# Designing a minibinder against a GyrI-like domain

The target is a GyrI-like small molecule binding domain-containing protein from Paenibacillaceae.

Target sequence: MQKSIAVELVEVAPFKALAVRTGMTPDKSGTRVAWSTLTAQVPLKDARLTDGPSAYVFIPQEQWSKQVDTLWVGLAVHEFGDVPDGIETLEVCGGLCASARVYGNEVHMWRVYDAMFAWLEQSPDYELDRREGVFGMETFPLEPLNALTIPYTEIETFDFTMLYPVRKKSGF

Starting binder, 78 residues: SAEALEREIEELEADGDPDPELARRGVQLALRVQAAAAQADEDDPEYPRLRRILRRIKRFLSRFFFMGYNALIDDDDN

Predicted structure:
Amino acid sequence: MQKSIAVELVEVAPFKALAVRTGMTPDKSGTRVAWSTLTAQVPLKDARLTDGPSAYVFIPQEQWSKQVDTLWVGLAVHEFGDVPDGIETLEVCGGLCASARVYGNEVHMWRVYDAMFAWLEQSPDYELDRREGVFGMETFPLEPLNALTIPYTEIETFDFTMLYPVRKKSGF
Amino acid sequence: SAEALEREIEELEADGDPDPELARRGVQLALRVQAAAAQADEDDPEYPRLRRILRRIKRFLSRFFFMGYNALIDDDDN
Repeated sequence: MQKSIAVELVEVAPFKALAVRTGMTPDKSGTRVAWSTLTAQVPLKDARLTDGPSAYVFIPQEQWSKQVDTLWVGLAVHEFGDVPDGIETLEVCGGLCASARVYGNEVHMWRVYDAMFAWLEQSPDYELDRREGVFGMETFPLEPLNALTIPYTEIETFDFTMLYPVRKKSGF
Repeated sequence: SAEALEREIEELEADGDPDPELARRGVQLALRVQAAAAQADEDDPEYPRLRRILRRIKRFLSRFFFMGYNALIDDDDN
């Protein structure tokens, strides 16, 4: 049975992240290399990590209308602490986000993206927040399978949540 | 046909700056090509072409921010 696809508005609390920046590359090397770099310096048992940590992909929202060429792979932390070389700090403002969960195969994932794009296009009240410093986010569990550690073609079930900052449209 | 689908991705690639409508057209084209490839037998002469078109669409969609790891091209989509 195909699950109903719902786009919801959620409030995301501000948080801190330790992250590795990478360029968008067609061969998948960027995000996996960034994750490996991050976890070599910030192991998953690191005391700075929030409870039950999830991985994040952060993309500047201003890239939405342009080619995405830079992203960060990160982990949420209580405090930055000592920051190793090659690791960046992000202060994520949070705020109101359009949210949708992907849990399914590749075709289902594409349908969730279509639903999100349709929601953004058709919303009478909300639009993407494209201000400088605003990050769109895709977050995913580290268990049972962390997609950042395996080739794309080996992912049978995608499990992640889209969190795209929005703001109320200006009235006319 | 595979030729028609290939022409559609060429038109999308030629459009100006991405916006939600362009991204949505790309996703919908991907769904159509995926369905066509799923219906083809693996020994159908058009199957390899449909797979290449799908990979090209995925590369186009990597221009949009939702696709960090799920829009990357890989060899199994050849």

All structures and binding effects described here are computed, and none has been measured.

## Trial 1

The substitutions E21Y and L31Q fall in the binder's second helix. Glu21 only grazes the target's Glu121, while Leu31 packs against its Val107, Trp110 and Arg111. Would this variant be expected to bind more weakly or more strongly than the reference, meaning the best design so far?

Prediction: More weakly, most likely. The starting design remains the reference.

Tyr21 packs on the target's Glu121, but Gln31 hardly reaches Trp110 and Arg111, and the binder shifts position. A polar amide may suit this largely hydrophobic patch less well than leucine, though neither substitution is tested alone.

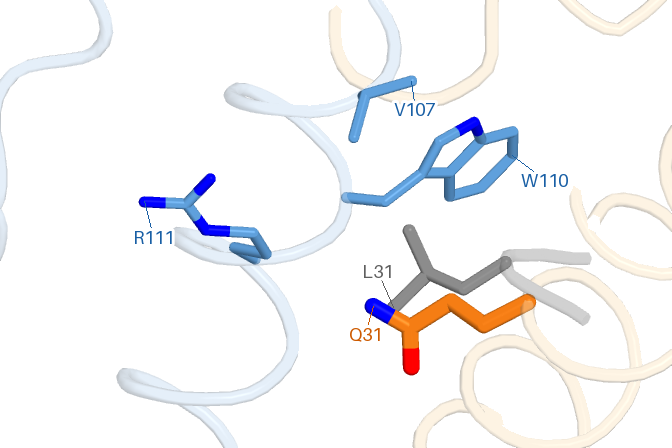
L31Q near the target's Val107, Trp110 and Arg111, with the old side chain gray, the new one orange and target residues blue. Only one of the repeated predictions is pictured each time, with dashes for its possible hydrogen bonds; the description keeps to bonds found in a majority of the models.

## Trial 2

P20V replaces a proline in the binder's second helix that rests on the target's Trp64. Is it tolerated without loss of predicted affinity?

Prediction: Yes, and affinity even improves. P20V joins the reference.

Val20 lies against the target's Phe117, Leu120, Glu121 and Leu128, and the binder's Glu21 now packs on Glu121. The branched hydrocarbon side chain probably helps by covering more nonpolar surface.

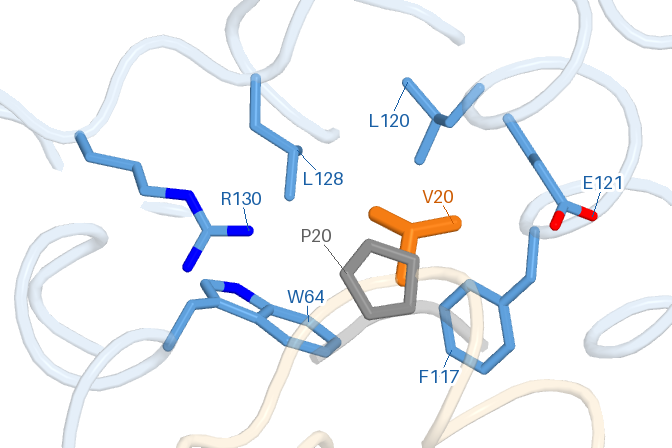
P20V with the target's Trp64, Phe117, Leu120, Glu121 and Leu128.

## Trial 3

F64S changes the binder's Phe64, in the third helix, which packs against the target's own Trp64. Does it reduce the computed affinity?

Prediction: Yes, affinity seems to decrease, and the reference stands.

Ser64 makes only glancing contact with the target's Trp64, Lys66 and Val68, and the binder's Glu21 loses its packing on Glu121. Serine may be too small to fill the space beside this target loop.

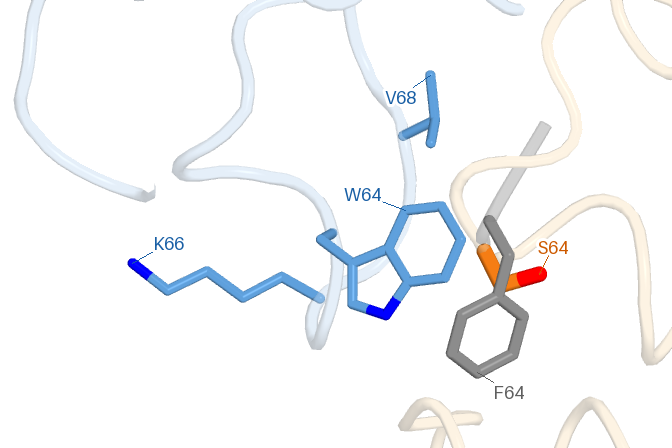
F64S beside the target's Trp64, Lys66 and Val68.

## Trial 4

V27A and Y69W are made together. The binder's Val27, in the second helix, sits against the target's Trp110, Tyr113, Asp114 and Phe117, and its loop residue Tyr69 touches the target's Met24. Is the variant modelled to bind more tightly or more loosely than the reference?

Prediction: Far more loosely. Neither substitution is kept.

Ala27 retains only the Asp114 contact. Trp69 settles among the target's Thr31, Phe140, Leu148, Tyr152, Ile155, Phe158 and Phe160, but these new contacts do not rescue the pair. Lost aromatic packing at position 27 is a plausible cause, leaving the tryptophan's own effect uncertain.

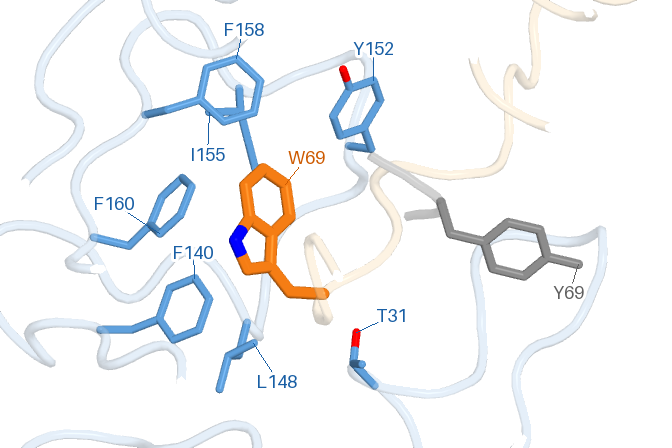
Y69W among the target's Phe140, Leu148, Tyr152, Phe158 and Phe160, with the old binder laid onto the new pose.

## Trial 5

F64A puts a methyl group in place of the binder ring that packs on the target's Trp64. Is the variant expected to keep, gain or lose binding?

Prediction: It is likely to lose binding, so the reference is unchanged.

Like serine, alanine only brushes the target's Trp64, Lys66 and Val68. Since a polar and a nonpolar small residue both fall short, the problem is probably their size.

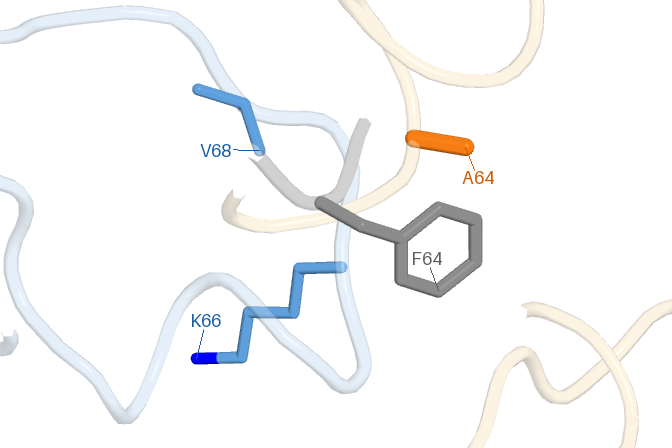
F64A near the target's Lys66 and Val68, with the old binder laid onto the new pose.

## Trial 6

D19K and R24Y alter two charged binder residues. Asp19, in a loop, lies at the fringe of the target's Trp64 and Arg130. Arg24, in the second helix, forms salt bridges with the target's Asp114 and Glu121 and packs on Phe117 and Ala118. Would predicted binding be weaker or stronger?

Prediction: Much weaker, most likely. Both substitutions are dropped.

The variant cannot be placed on the target with confidence, so its contacts are unknown. Tyrosine cannot replace arginine's salt bridges, and Lys19 might be repelled by the target's Arg130; either could contribute.

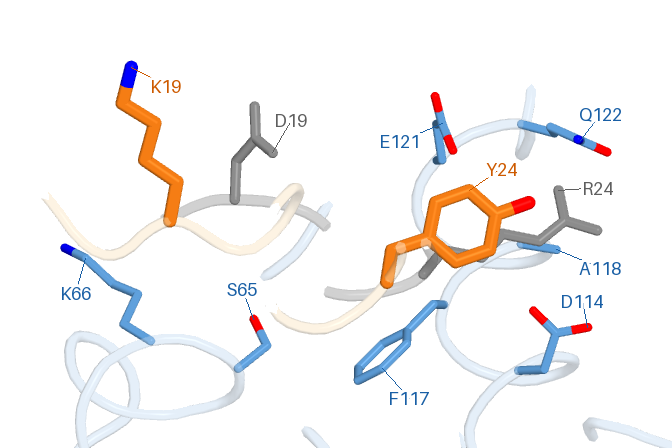
R24Y and D19K with the target's Ser65, Lys66, Asp114, Phe117 and Glu121.

## Trial 7

F64H is paired with N70A. The binder's Phe64 packs on the target's Trp64, while its loop residue Asn70 skims the target's Lys28, Thr31, Arg32 and Tyr152. Is the pair tolerated without loss of computed affinity?

Prediction: Yes, and affinity rises. Both substitutions enter the reference.

His64 makes a backbone-to-backbone hydrogen bond with the target's Ser65 and another hydrogen bond to the backbone of Lys66. Ala70 has no consistent partner, but the binder's Ala30, Phe66 and Met67 gain packing on the target's Trp110, Ile59 and Phe117, respectively. Histidine may suit this loop by keeping a ring's bulk while adding polar atoms, although the gain cannot be assigned to either substitution.

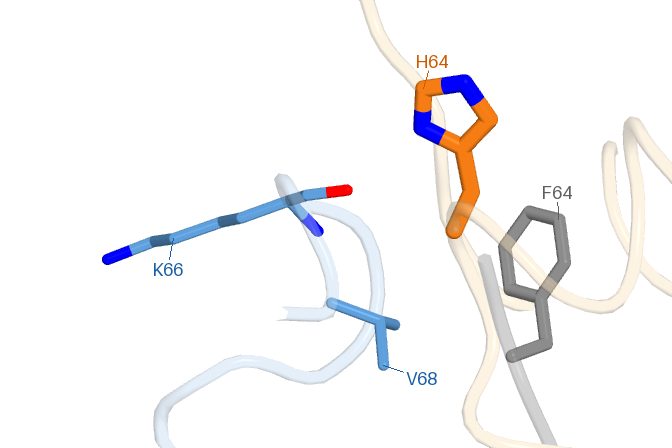
F64H near the target's Lys66 and Val68, with the old binder laid onto the new pose.

## Trial 8

V27A now comes alone, trimming the binder valine that contacts the target's Trp110, Tyr113, Asp114 and Phe117. Does it reduce the predicted affinity?

Prediction: Yes, affinity seems to fall sharply. The reference keeps Val27.

Ala27 still meets the target's Asp114 and Phe117 but no longer reaches Trp110 or Tyr113, and the binder's Ala23 loses contact with the target's Trp64. Valine's two methyl groups apparently fill an important space between aromatic rings. This substitution could by itself account for the result of trial 4.

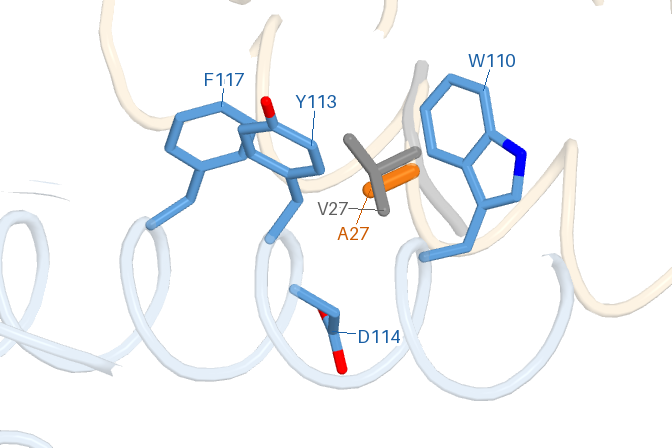
V27A against the target's Trp110, Tyr113, Asp114 and Phe117.

## Trial 9

V20I and R24D both lie in the binder's second helix. Val20 currently contacts the target's Trp64, Phe117, Leu120 and Glu121, and Arg24 pairs with its Asp114 and Glu121. Should we expect tighter or looser binding than with the reference?

Prediction: Much looser. Neither substitution is carried forward.

Ile20 touches the same residues as valine. Asp24 still packs on the target's Phe117, but places a negative charge beside Asp114 and Glu121. Turning salt bridges into repulsion is the likelier cause, consistent with the loss of Arg24 in trial 6, although both trials include a second substitution.

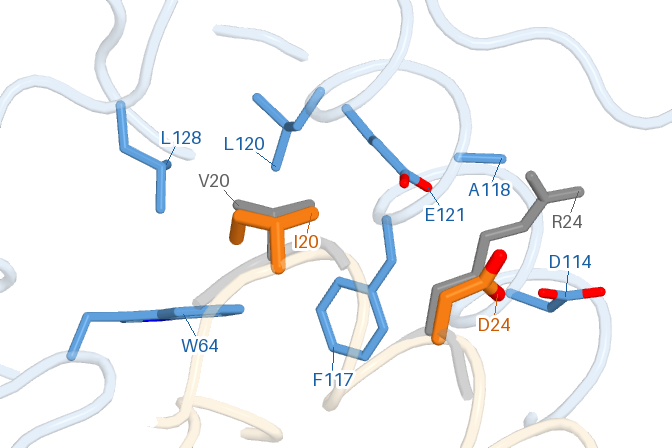
V20I and R24D with the target's Trp64, Asp114, Phe117, Leu120 and Glu121.

## Trial 10

K58Y and Y69L are combined. Lys58, in the binder's third helix, forms a salt bridge with the target's Glu106 and packs on Trp110. In the current reference, the binder's Tyr69 contacts the target's Met109 and Phe160 and has a backbone hydrogen bond to Glu138. Is the variant expected to keep, gain or lose binding?

Prediction: It will probably lose binding, and the reference stays.

Tyr58 packs on the target's Trp110 and Tyr152 and hydrogen bonds to the latter. Leu69 keeps the old contacts and adds Phe140 and Phe158. The binder's Arg51 takes over the Glu106 salt bridge, while its Gln28 loses a hydrogen bond to Asp114 and its Ala23 parts from the target's Trp64. With gains and losses mixed, the contacts offer no clear explanation.

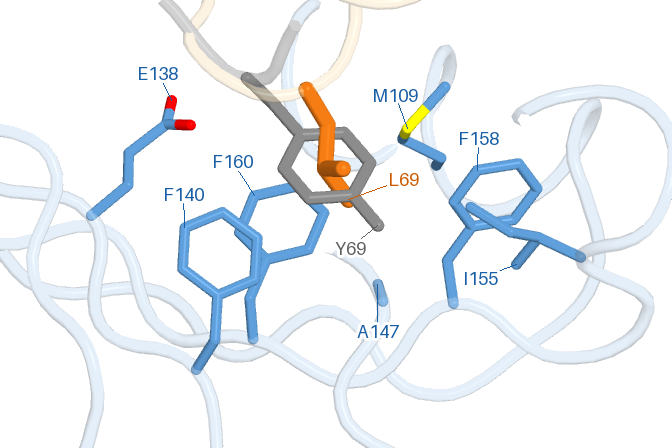
Y69L among the target's Met109, Glu138, Phe140, Phe158 and Phe160.

## Trial 11

F66I changes a binder loop residue that packs against the target's Ile59, Trp64 and Val68. Is it tolerated without loss of modelled affinity?

Prediction: No, affinity is lost. Phe66 is retained.

Ile66 holds on to the target's Ile59 and Trp64 but misses Val68. Hydrophobicity alone seems insufficient here; the longer, flat ring probably spans the site better.

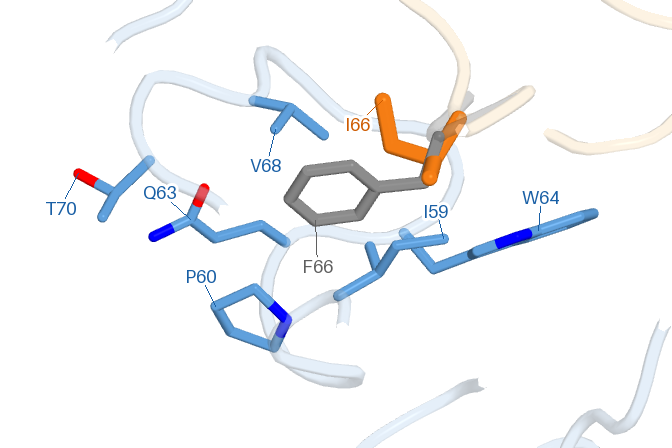
F66I with the target's Ile59, Trp64 and Val68.

## Trial 12

P18F and Q34L are made together. The binder's loop residue Pro18 packs on the target's Ser65 and forms a backbone hydrogen bond with it. Gln34, in the second helix, only grazes the target's Glu106, Val107 and Trp110. Does the pair reduce the predicted affinity?

Prediction: No, affinity seems to increase. The reference takes on both substitutions.

Phe18 makes the same contacts as proline, while Leu34 packs on the target's Val107 and Trp110. Extending the helix's hydrophobic face is a reasonable explanation, but a contribution from Phe18 cannot be excluded.

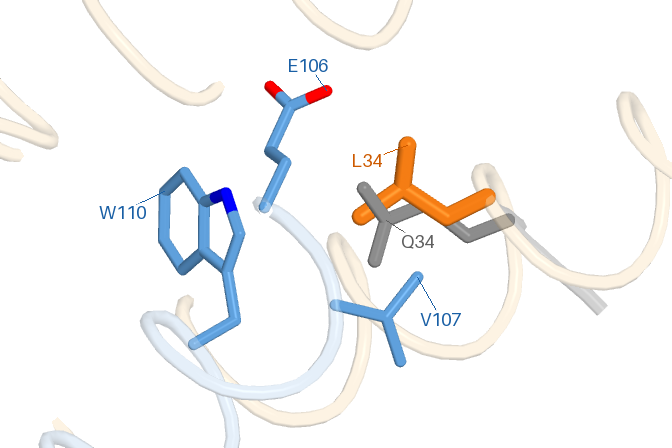
Q34L beside the target's Glu106, Val107 and Trp110.

## Trial 13

M67P replaces a binder loop methionine that lies against the target's Trp110, Tyr113 and Phe117. Is binding computed to be tighter or looser than with the reference?

Prediction: Looser, so Met67 stays.

Pro67 makes only marginal contact with the target's Tyr113, Glu138 and Tyr164, and the binder's Phe66 trades contact with Glu138 for Gln61. Proline probably lacks the reach to meet the aromatic cluster, and its rigid backbone may also reshape the loop.

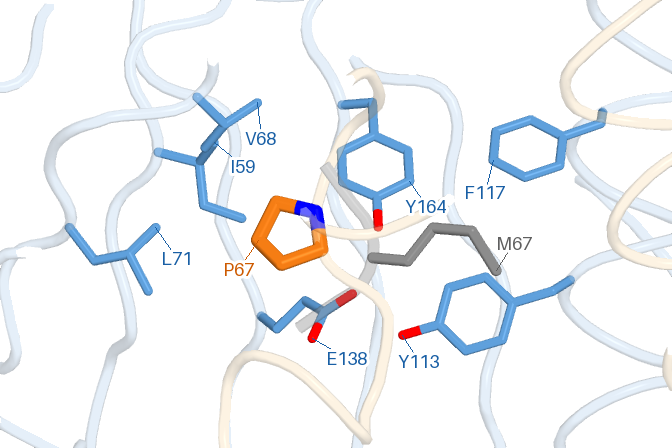
M67P near the target's Tyr113, Phe117, Glu138 and Tyr164.

## Trial 14

L61F enlarges a leucine in the binder's third helix that packs on the target's Trp110. Is the variant expected to keep, gain or lose binding?

Prediction: It is likely to lose binding, and the substitution is set aside.

Phe61 also packs on Trp110 and finds no new partner. The contacts do not explain the decline, though the rigid ring may fit less comfortably than leucine.

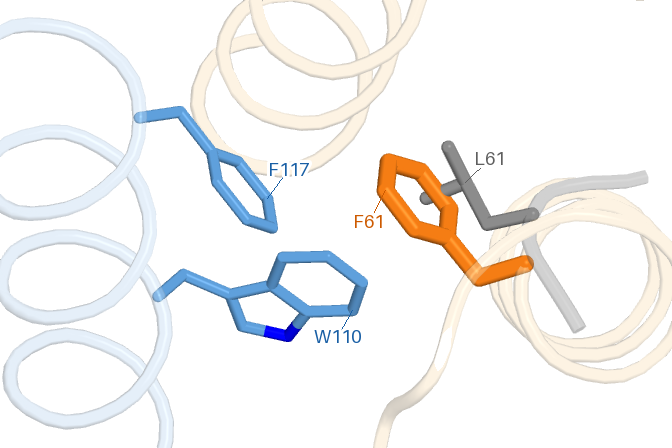
L61F with the target's Trp110 and Phe117.

## Trial 15

L31F and L72Y exchange two binder leucines for aromatic residues. Leu31, in the second helix, currently packs on the target's Trp110 and Arg111, and Leu72, in a loop, on its Thr31. Would the variant be predicted to bind more weakly or more strongly?

Prediction: Far more weakly, most likely. Neither substitution is adopted.

Phe31 contacts the target's Val107 and Arg111 but loses Trp110, while Tyr72 stays on Thr31. The binder's Phe65 and Phe66 also lose packing on the target's Ser65 and Glu138, respectively. Position 31 may need leucine's shape to meet Trp110, as trial 1 also suggests, but Tyr72 could share responsibility.

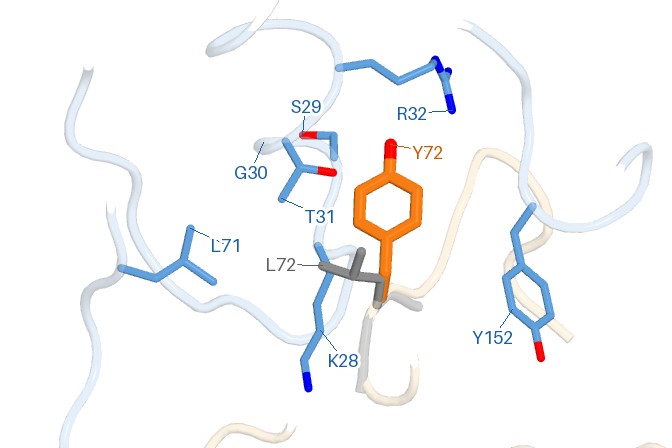
L72Y near the target's Lys28, Thr31, Arg32 and Tyr152.

## The best design

The reference from trial 12 is the best overall, carrying P18F, P20V, Q34L, F64H and N70A. It is predicted to bind far better than the starting design, and its interface is modelled with confidence.

Final binder: SAEALEREIEELEADGDFDVELARRGVQLALRVLAAAAQADEDDPEYPRLRRILRRIKRFLSRHFFMGYAALIDDDDN

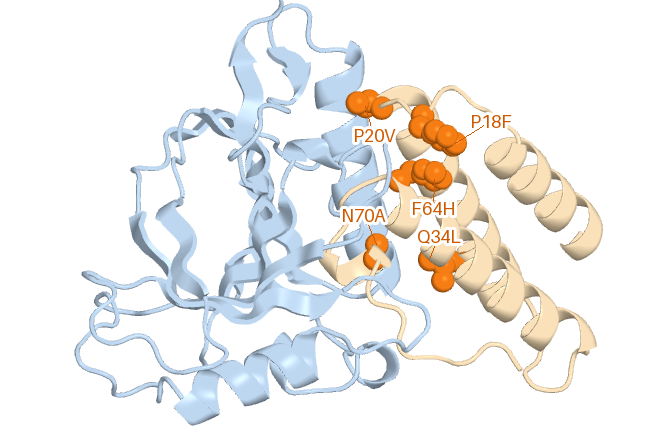
The final complex, with the target pale blue, the binder pale orange and the side chains that differ from the start as orange spheres.

## What the target wants from a binder

The predictions favor well-fitted hydrophobic side chains along the target helix bearing Val107, Trp110, Tyr113 and Phe117. Single substitutions support the binder's Val20, Leu61, Met67 and especially Val27, while Leu31 and Leu34 have support only from paired changes. They also favor a positive charge at binder position 24, facing the target's Asp114 and Glu121, though this too rests on pairs.

Elsewhere, the models favor phenylalanine at binder position 66 and a ring at 64, where histidine, introduced along with Ala70, hydrogen bonds to the target's backbone. In the final model, the binder's Lys58 pairs with the target's Glu106, and its Tyr69 sits among the target's Met109, Phe140, Phe158 and Phe160; neither is tested alone.

The predictions argue against alanine at binder position 27, small residues at 64, isoleucine at 66, proline at 67 and, less directly, an acid at 24. They also caution against adding aromatic bulk where leucine already fits, as at position 61 and possibly 31 or 72.